A site that mixes hydrophobic helical surface with charged side chains and exposed loop backbone poses a chemical problem: a binder has to cover the greasy parts without stranding polar groups away from water. Here the target is a DNA-binding protein from Betaproteobacteria, possibly a single domain of it, and the binder is a nanobody. All structures are computer models, and the effects on binding are predicted from them, not measured.

Target: MTTDQLAAISKNRPRLSTEELAVLLALRPQSIRKRYCQTGAYFCLRPVKLPNGRLMWPADSLEQLVEEAG

Starting nanobody: EVQLLESGGGLVQPGGSLRLSCAASGFTSGNHFSSWVRQAPGKGPEWVSGIFEATGIIYYARSVEGRFTISRDNSKNTLYLQMNSLRAEDTAVYYCAKRTLEEGGGGGGFYAHRGQGTLVTVSS

Backbone model:
């Protein structure tokens, strides 16, 4: 699957919880939360903070990380 | 000290094949994103392919999908790019890059390492 194909599909998918993003990256959710607390982001990824305090990450987070590596 | 050493570049005719290698050393064991990036003369860098090492999830740029295959040998800490059906537009210096996904490695910063590159020329 190409990044263009993933990006098109991602426009219609819900945002990711921190736990979901962690599964996709094979990380602990705490690793992502710690970076967010330090910098407001996880690398190039900028979440939306909901009123209840939960973070919602872009549906295309893996694609964004891939593109930033270029 | 971390190092990335690309090899396998050369001159090849259109339609031909090459296999690039990237030997990595000095990286901690852990969760990395490894990738190939290329830069044609007079142009900016273009991402080619990448692999999330822990999950095995693989991505390709649209321009190479179906022709290039990224792979990795964990026992040799080596990243590969098999390039088939090469075209003149694939001519570039190819770099491998490796980025740590874990927080806080040696200073808490995000960073990517890149080798010196290997030249691929596709010409009649």
């Amino acid at each position: 699957m190409t990044t263009d194909q993933l990006a098109a599909i991602s426009k219609n998918r819900p945002r990711l919880s921190t736990e979901e993003l962690a599964v996709l990256l094979a990380l602990r959710p705490q690793s992502i939360r710690k970076r967010y607390c330090q910098t407001g982001a996880y690398f190039c990824l900028r979440p939306v903070k909901l009123p209840n305090g939960r973070l919602m990450w872009p549906a295309d987070s893996l694609e964004q990380l891939v593109e930033e590596a270029g | 000290e971390v190092q990335l050493l690309e090899s396998g570049g050369g001159l090849v005719q259109p339609g031909g094949s090459l296999r690039l290698s990237c030997a990595a050393s000095g990286f901690t064991s852990g969760n990395h994103f490894s990738s190939w990036v290329r830069q044609a003369p007079g142009k900016g860098p273009e991402w080619v392919s990448g692999i999330f090492e822990a999950t095995g999830i693989i991505y390709y740029a649209r321009s190479v999908e179906g022709r290039f295959t990224i792979s990795r040998d964990n026992s040799k800490n080596t990243l590969y790019l098999q390039m088939n059906s090469l075209r003149a537009e694939d001519t570039a210096v190819y770099y491998c890059a490796k980025r740590t996904l874990e927080e806080g490695g040696g200073g808490g910063g995000f960073y990517a390492h890149r080798g010196q590159g290997t030249l691929v020329t596709v010409s009649s």

Numbering runs sequentially along each chain, with no antibody scheme. Residues belong to the nanobody unless marked as the target's.

## Round 1: positions 52 and 59

CDR2 takes two substitutions, F to L at position 52 and Y to F at position 59. F52 lies against target L25, L62, L65 and V66, and Y59 against target T3, L6, L62 and V66. Predicted affinity decreases, so the starting design stays. The variant cannot be placed reliably on the target, which leaves the cause open.

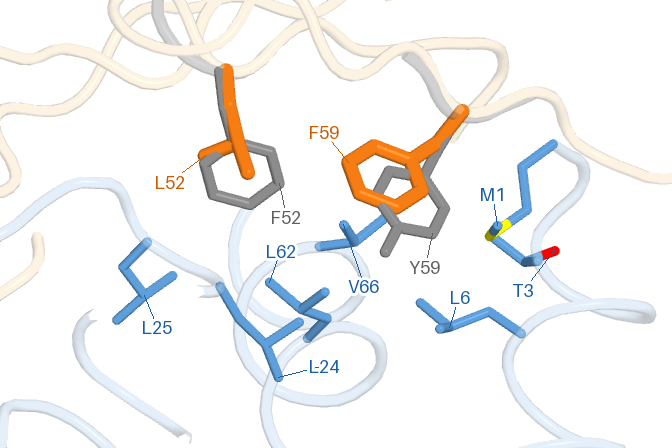
F to L at 52 and Y to F at 59, with old side chains gray, new ones orange, and target residues including L25, L62 and V66 blue. Here and below, any dashes link polar atoms that lie close in one sampled model; the description keeps to bonds found in a majority of the models.

## Round 2: positions 100 and 103

In CDR3, T to D at position 100 accompanies E to G at position 103. T100 grazes target F43, while E103 forms a salt bridge with target K34. The pair is predicted to be beneficial and is carried forward. D100 and G103 only brush target F43 and R35, respectively, and some packing elsewhere is lost, so the contacts do not explain the gain.

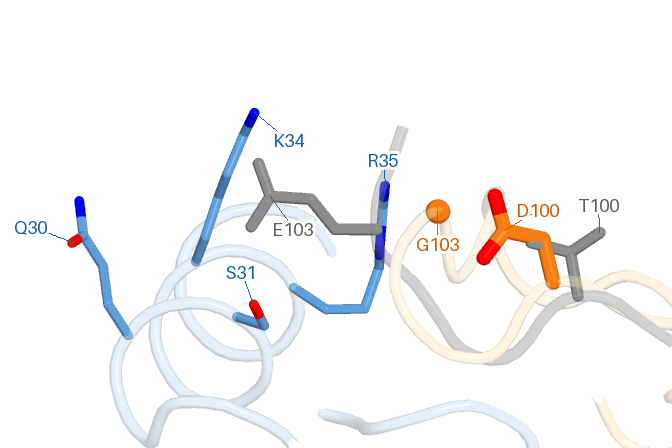
T to D at 100 and E to G at 103, with target S31, K34 and R35.

## Round 3: position 59

The substitution is Y to N at position 59, where the tyrosine now rests on target V66. Predicted affinity decreases, and tyrosine stays. Asparagine still reaches target V66, but a short polar amide probably covers that hydrophobic side chain less well.

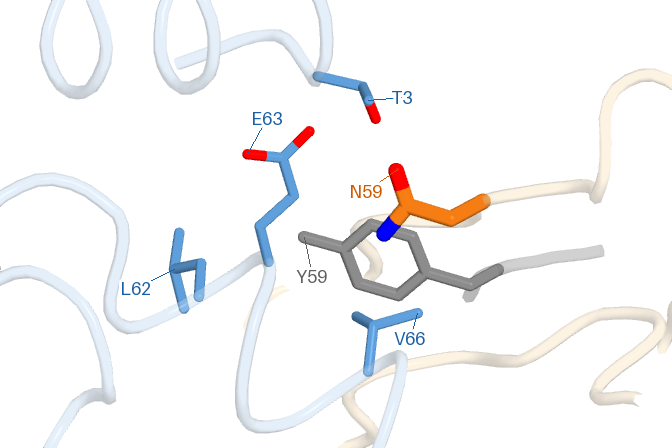
Y to N at 59, with target L62, E63 and V66.

## Round 4: position 102

E to V at position 102 replaces a CDR3 glutamate that leans on target L27 and hydrogen-bonds to target S31. The change is predicted to be neutral and is not kept. Valine only skims target L27, S31 and Y42, suggesting that the glutamate's contacts bring little net benefit.

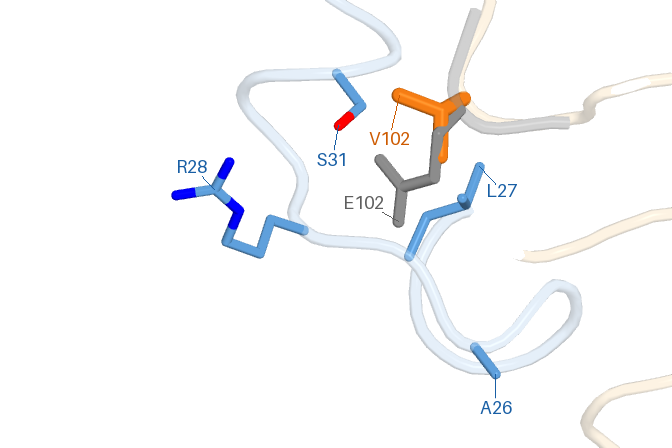
E to V at 102, with target L27 and S31.

## Round 5: position 33

In CDR1, F to L at position 33 replaces a ring that sits against target V66. Predicted affinity increases sharply, making this the best design so far. Leucine reaches both target L65 and V66. F52 also regains target L65, and framework W47 gains a hydrogen bond to the backbone of target V66 and contact with target E67. The smaller, branched side chain likely lets its neighbours settle against the helix.

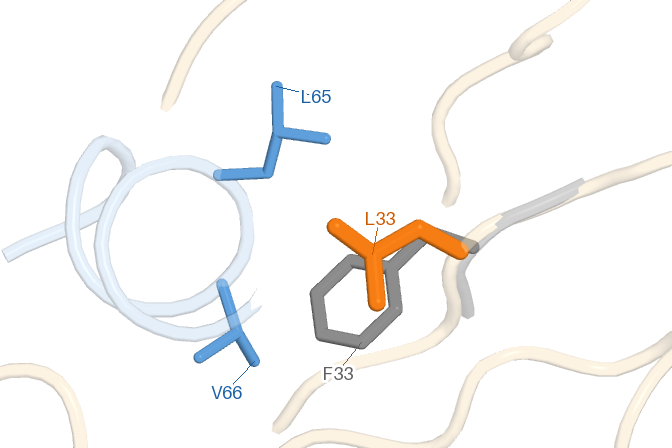
F to L at 33, with target L65 and V66.

## Round 6: positions 31 and 33

This round combines N to M at position 31 with L to Y at position 33, both in CDR1. N31 hydrogen-bonds to the backbone of target L25 and A26, and L33 covers target L65 and V66. The pair is predicted to be strongly deleterious and is dropped.

M31 touches target L27 but lacks those hydrogen bonds. Y33 bonds to the backbone of target V66, yet the pose shifts, and neither it nor F52 rests on target L65. Lost polar pairing, added bulk or both could be responsible.

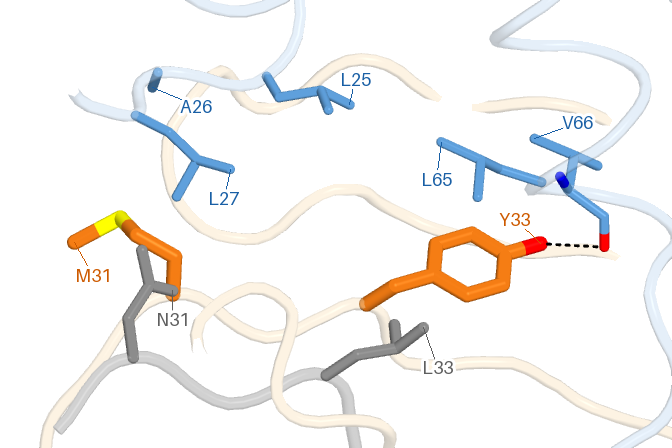
N to M at 31 and L to Y at 33, with target L25, A26, L27, L65 and V66.

## Round 7: position 110

F to S at position 110 removes a CDR3 ring that only grazes target A69. Predicted affinity is essentially unchanged, and phenylalanine is retained. Serine makes similarly faint contact with target E68, so the side chain here seems to matter little.

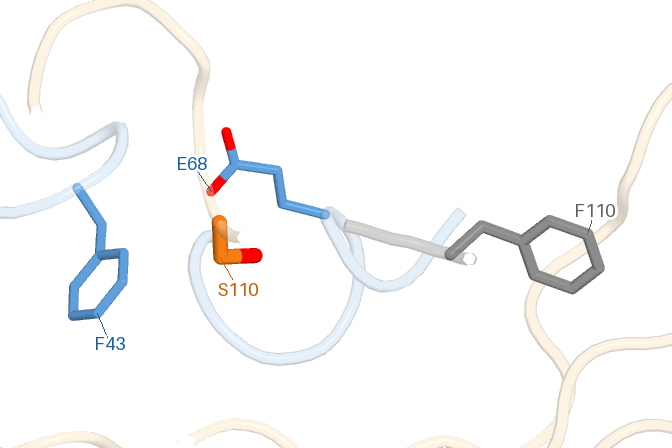
F to S at 110, with target F43 and E68 and the old binder overlaid on the new pose.

## Round 8: positions 54 and 101

A to W at position 54 in CDR2 comes with L to I at position 101 in CDR3. A54 brushes target A26, and the backbone of L101 hydrogen-bonds to target Y42. Predicted affinity decreases steeply, and neither is kept.

I101 preserves its bond, while W54 presses on target A26. T55 gains contacts, but N31 loses its bond to target A26 and R99 leaves target F43. The large indole may disturb the local fit, though the isoleucine could also contribute.

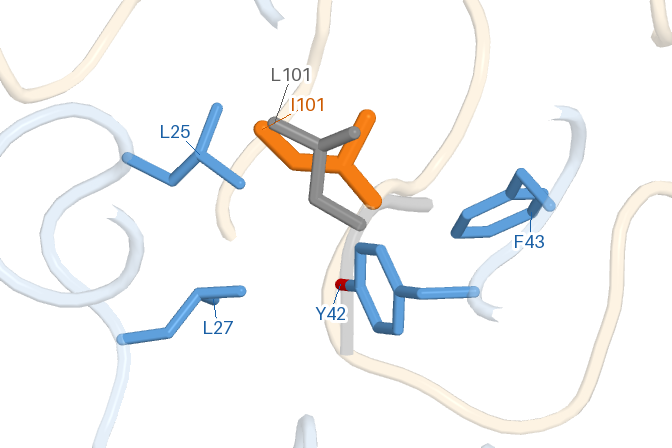
L to I at 101, with target L25, L27, Y42 and F43.

## Round 9: position 59

Next is Y to M at position 59, whose ring by now contacts target L62, E63 and V66. This is predicted to be beneficial, and methionine joins the best design so far. It touches the same three residues, while new hydrogen bonds link the F110 backbone to that of target A69, and Y111 to the backbone of target L65 and V66. A flexible hydrophobic chain may allow CDR3 to seat better.

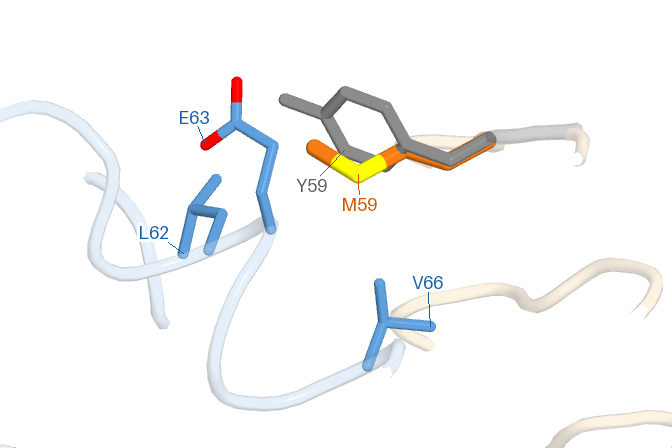
Y to M at 59, with target L62, E63 and V66 and the old binder overlaid on the new pose.

## Round 10: position 59

M to D at position 59 replaces the methionine lying across target L62, E63 and V66. A large decrease in predicted affinity follows, so methionine stays. Aspartate keeps only a glancing contact with target E63, and the hydrogen bonds gained in round 9 disappear. It probably both uncovers hydrophobic surface and repels that glutamate.

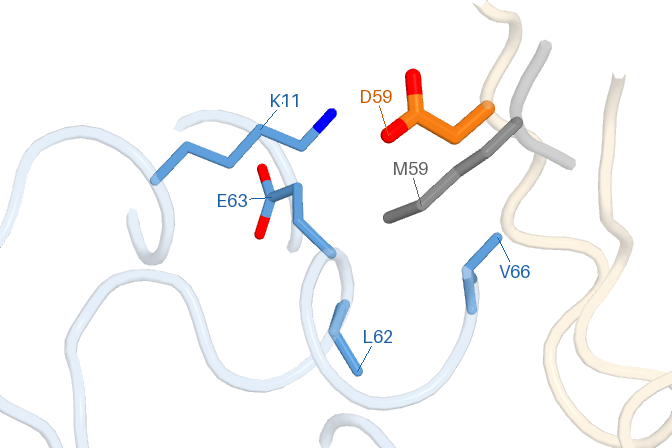
M to D at 59, with target K11, L62, E63 and V66.

## Round 11: positions 57 and 103

I to R at position 57 in CDR2 is paired with G to E at position 103. I57 contacts target L62, and the G103 backbone now hydrogen-bonds to target R35. The combination is predicted to be deleterious and is set aside. R57 still meets target L62, but E103 loses the bond and merely grazes target K34. Charge beside a leucine and reduced loop flexibility are both plausible costs.

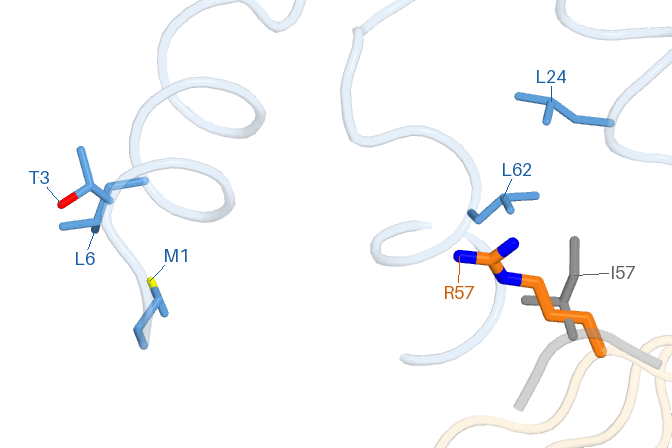
I to R at 57, with target L6, L24 and L62.

## Round 12: positions 54 and 111

The substitutions are A to L at position 54 and Y to N at position 111. A54 lightly touches target A26. Y111, in CDR3, bonds to the backbone of target L65 and V66 and lies against target V66, E68 and A69. Predicted affinity decreases greatly, and both are discarded. L54 rests on target A26, but N111 has no lasting contact. Losing the tyrosine is a likely cause, although this pair cannot isolate it.

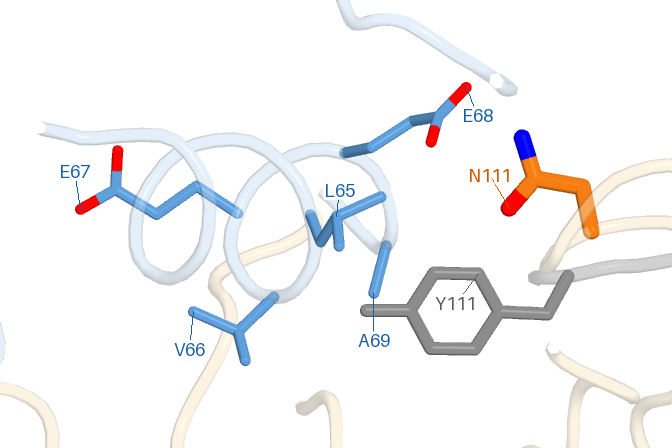
Y to N at 111, with target L65 through A69.

## Round 13: position 111

Y to V at position 111 changes only that tyrosine, with its hydrogen bonds and packing at the end of the target's last helix. This is predicted to be strongly deleterious, so tyrosine remains. Valine finds no stable partner, and framework V37 and W47 lose contacts too. The position appears to need tyrosine's reach, with a ring for packing and a hydroxyl for hydrogen bonding.

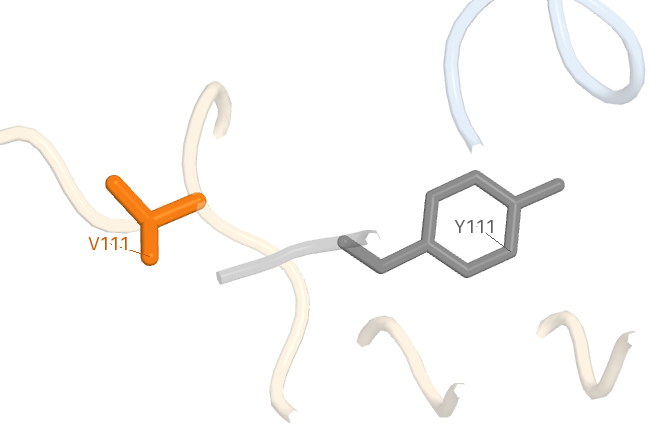
Y to V at 111, with the old binder overlaid on the new pose.

## Round 14: positions 31 and 102

Here N to V at position 31 joins E to F at position 102. N31 bonds to the backbone of target L25 and A26, while E102 contacts target L27 and bonds to target S31. Predicted affinity decreases sharply, and the pair is dropped. Both new residues touch target L27, and F102 also meets target S31, but the hydrogen bonds are gone. Since position 102 tolerates valine, suspicion falls on losing N31, though phenylalanine is untested alone.

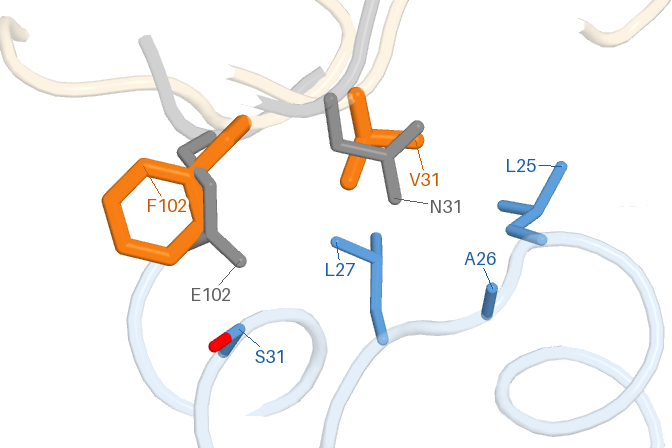
N to V at 31 and E to F at 102, with target L25, A26, L27 and S31.

## Round 15: position 103

G to D at position 103 adds a side chain where the backbone hydrogen-bonds to target R35. The substitution is predicted to be deleterious, and glycine stays. Aspartate makes no persistent contact, and W47, F110 and Y111 each lose a hydrogen bond. Glycine may permit a loop shape that aspartate and glutamate adopt less easily.

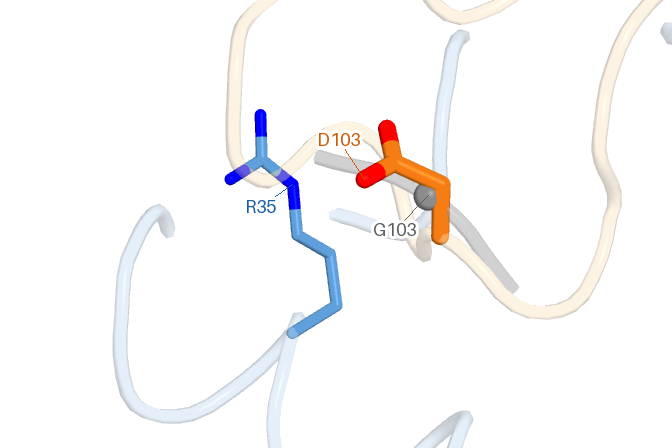
G to D at 103, with target R35.

## Round 16: position 99

R to T at position 99 replaces a CDR3 arginine that lies against target F43 and forms a salt bridge with target E68. Predicted affinity decreases by a wide margin, so arginine is kept. Threonine still touches target F43, but the salt bridge is lost, along with contacts from L33, V37 and W47. Arginine's length and charge probably help hold the nanobody against the helix.

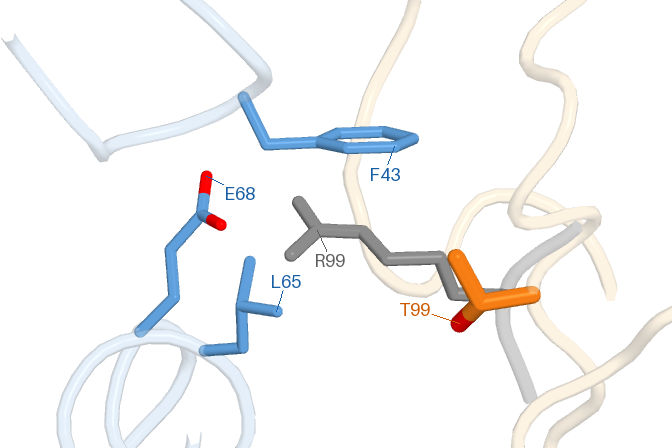
R to T at 99, with target F43, L65 and E68.

## The resulting design

The best design overall comes from round 9, with predicted affinity far above the start and a confidently modelled interface. It carries F to L at position 33, Y to M at 59, T to D at 100 and E to G at 103.

Final nanobody: EVQLLESGGGLVQPGGSLRLSCAASGFTSGNHLSSWVRQAPGKGPEWVSGIFEATGIIMYARSVEGRFTISRDNSKNTLYLQMNSLRAEDTAVYYCAKRDLEGGGGGGGFYAHRGQGTLVTVSS

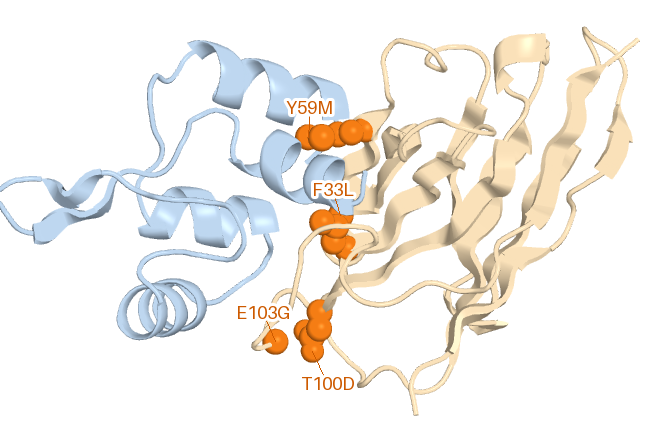
The whole final complex, with the target pale blue, the nanobody pale orange and side chains that differ from the start as orange spheres.

The predictions favor well-fitted hydrophobic cover over target L62, L65 and V66: leucine at 33 and methionine at 59, alongside W47, F52 and I57. Around that patch they favor specific polar partners, namely tyrosine at 111 for the helix backbone, arginine at 99 for target E68, and probably asparagine at 31 for the backbone of target L25 and A26. Glycine is preferred at 103, while 102 tolerates valine and 110 serine.

They disfavor short polar or acidic residues at 59, acidic ones at 103, aromatic rings at 33, and shortening 99 or 111. Bulk at 54 and hydrophobic replacements at 31 also look risky, although that evidence comes only from paired substitutions.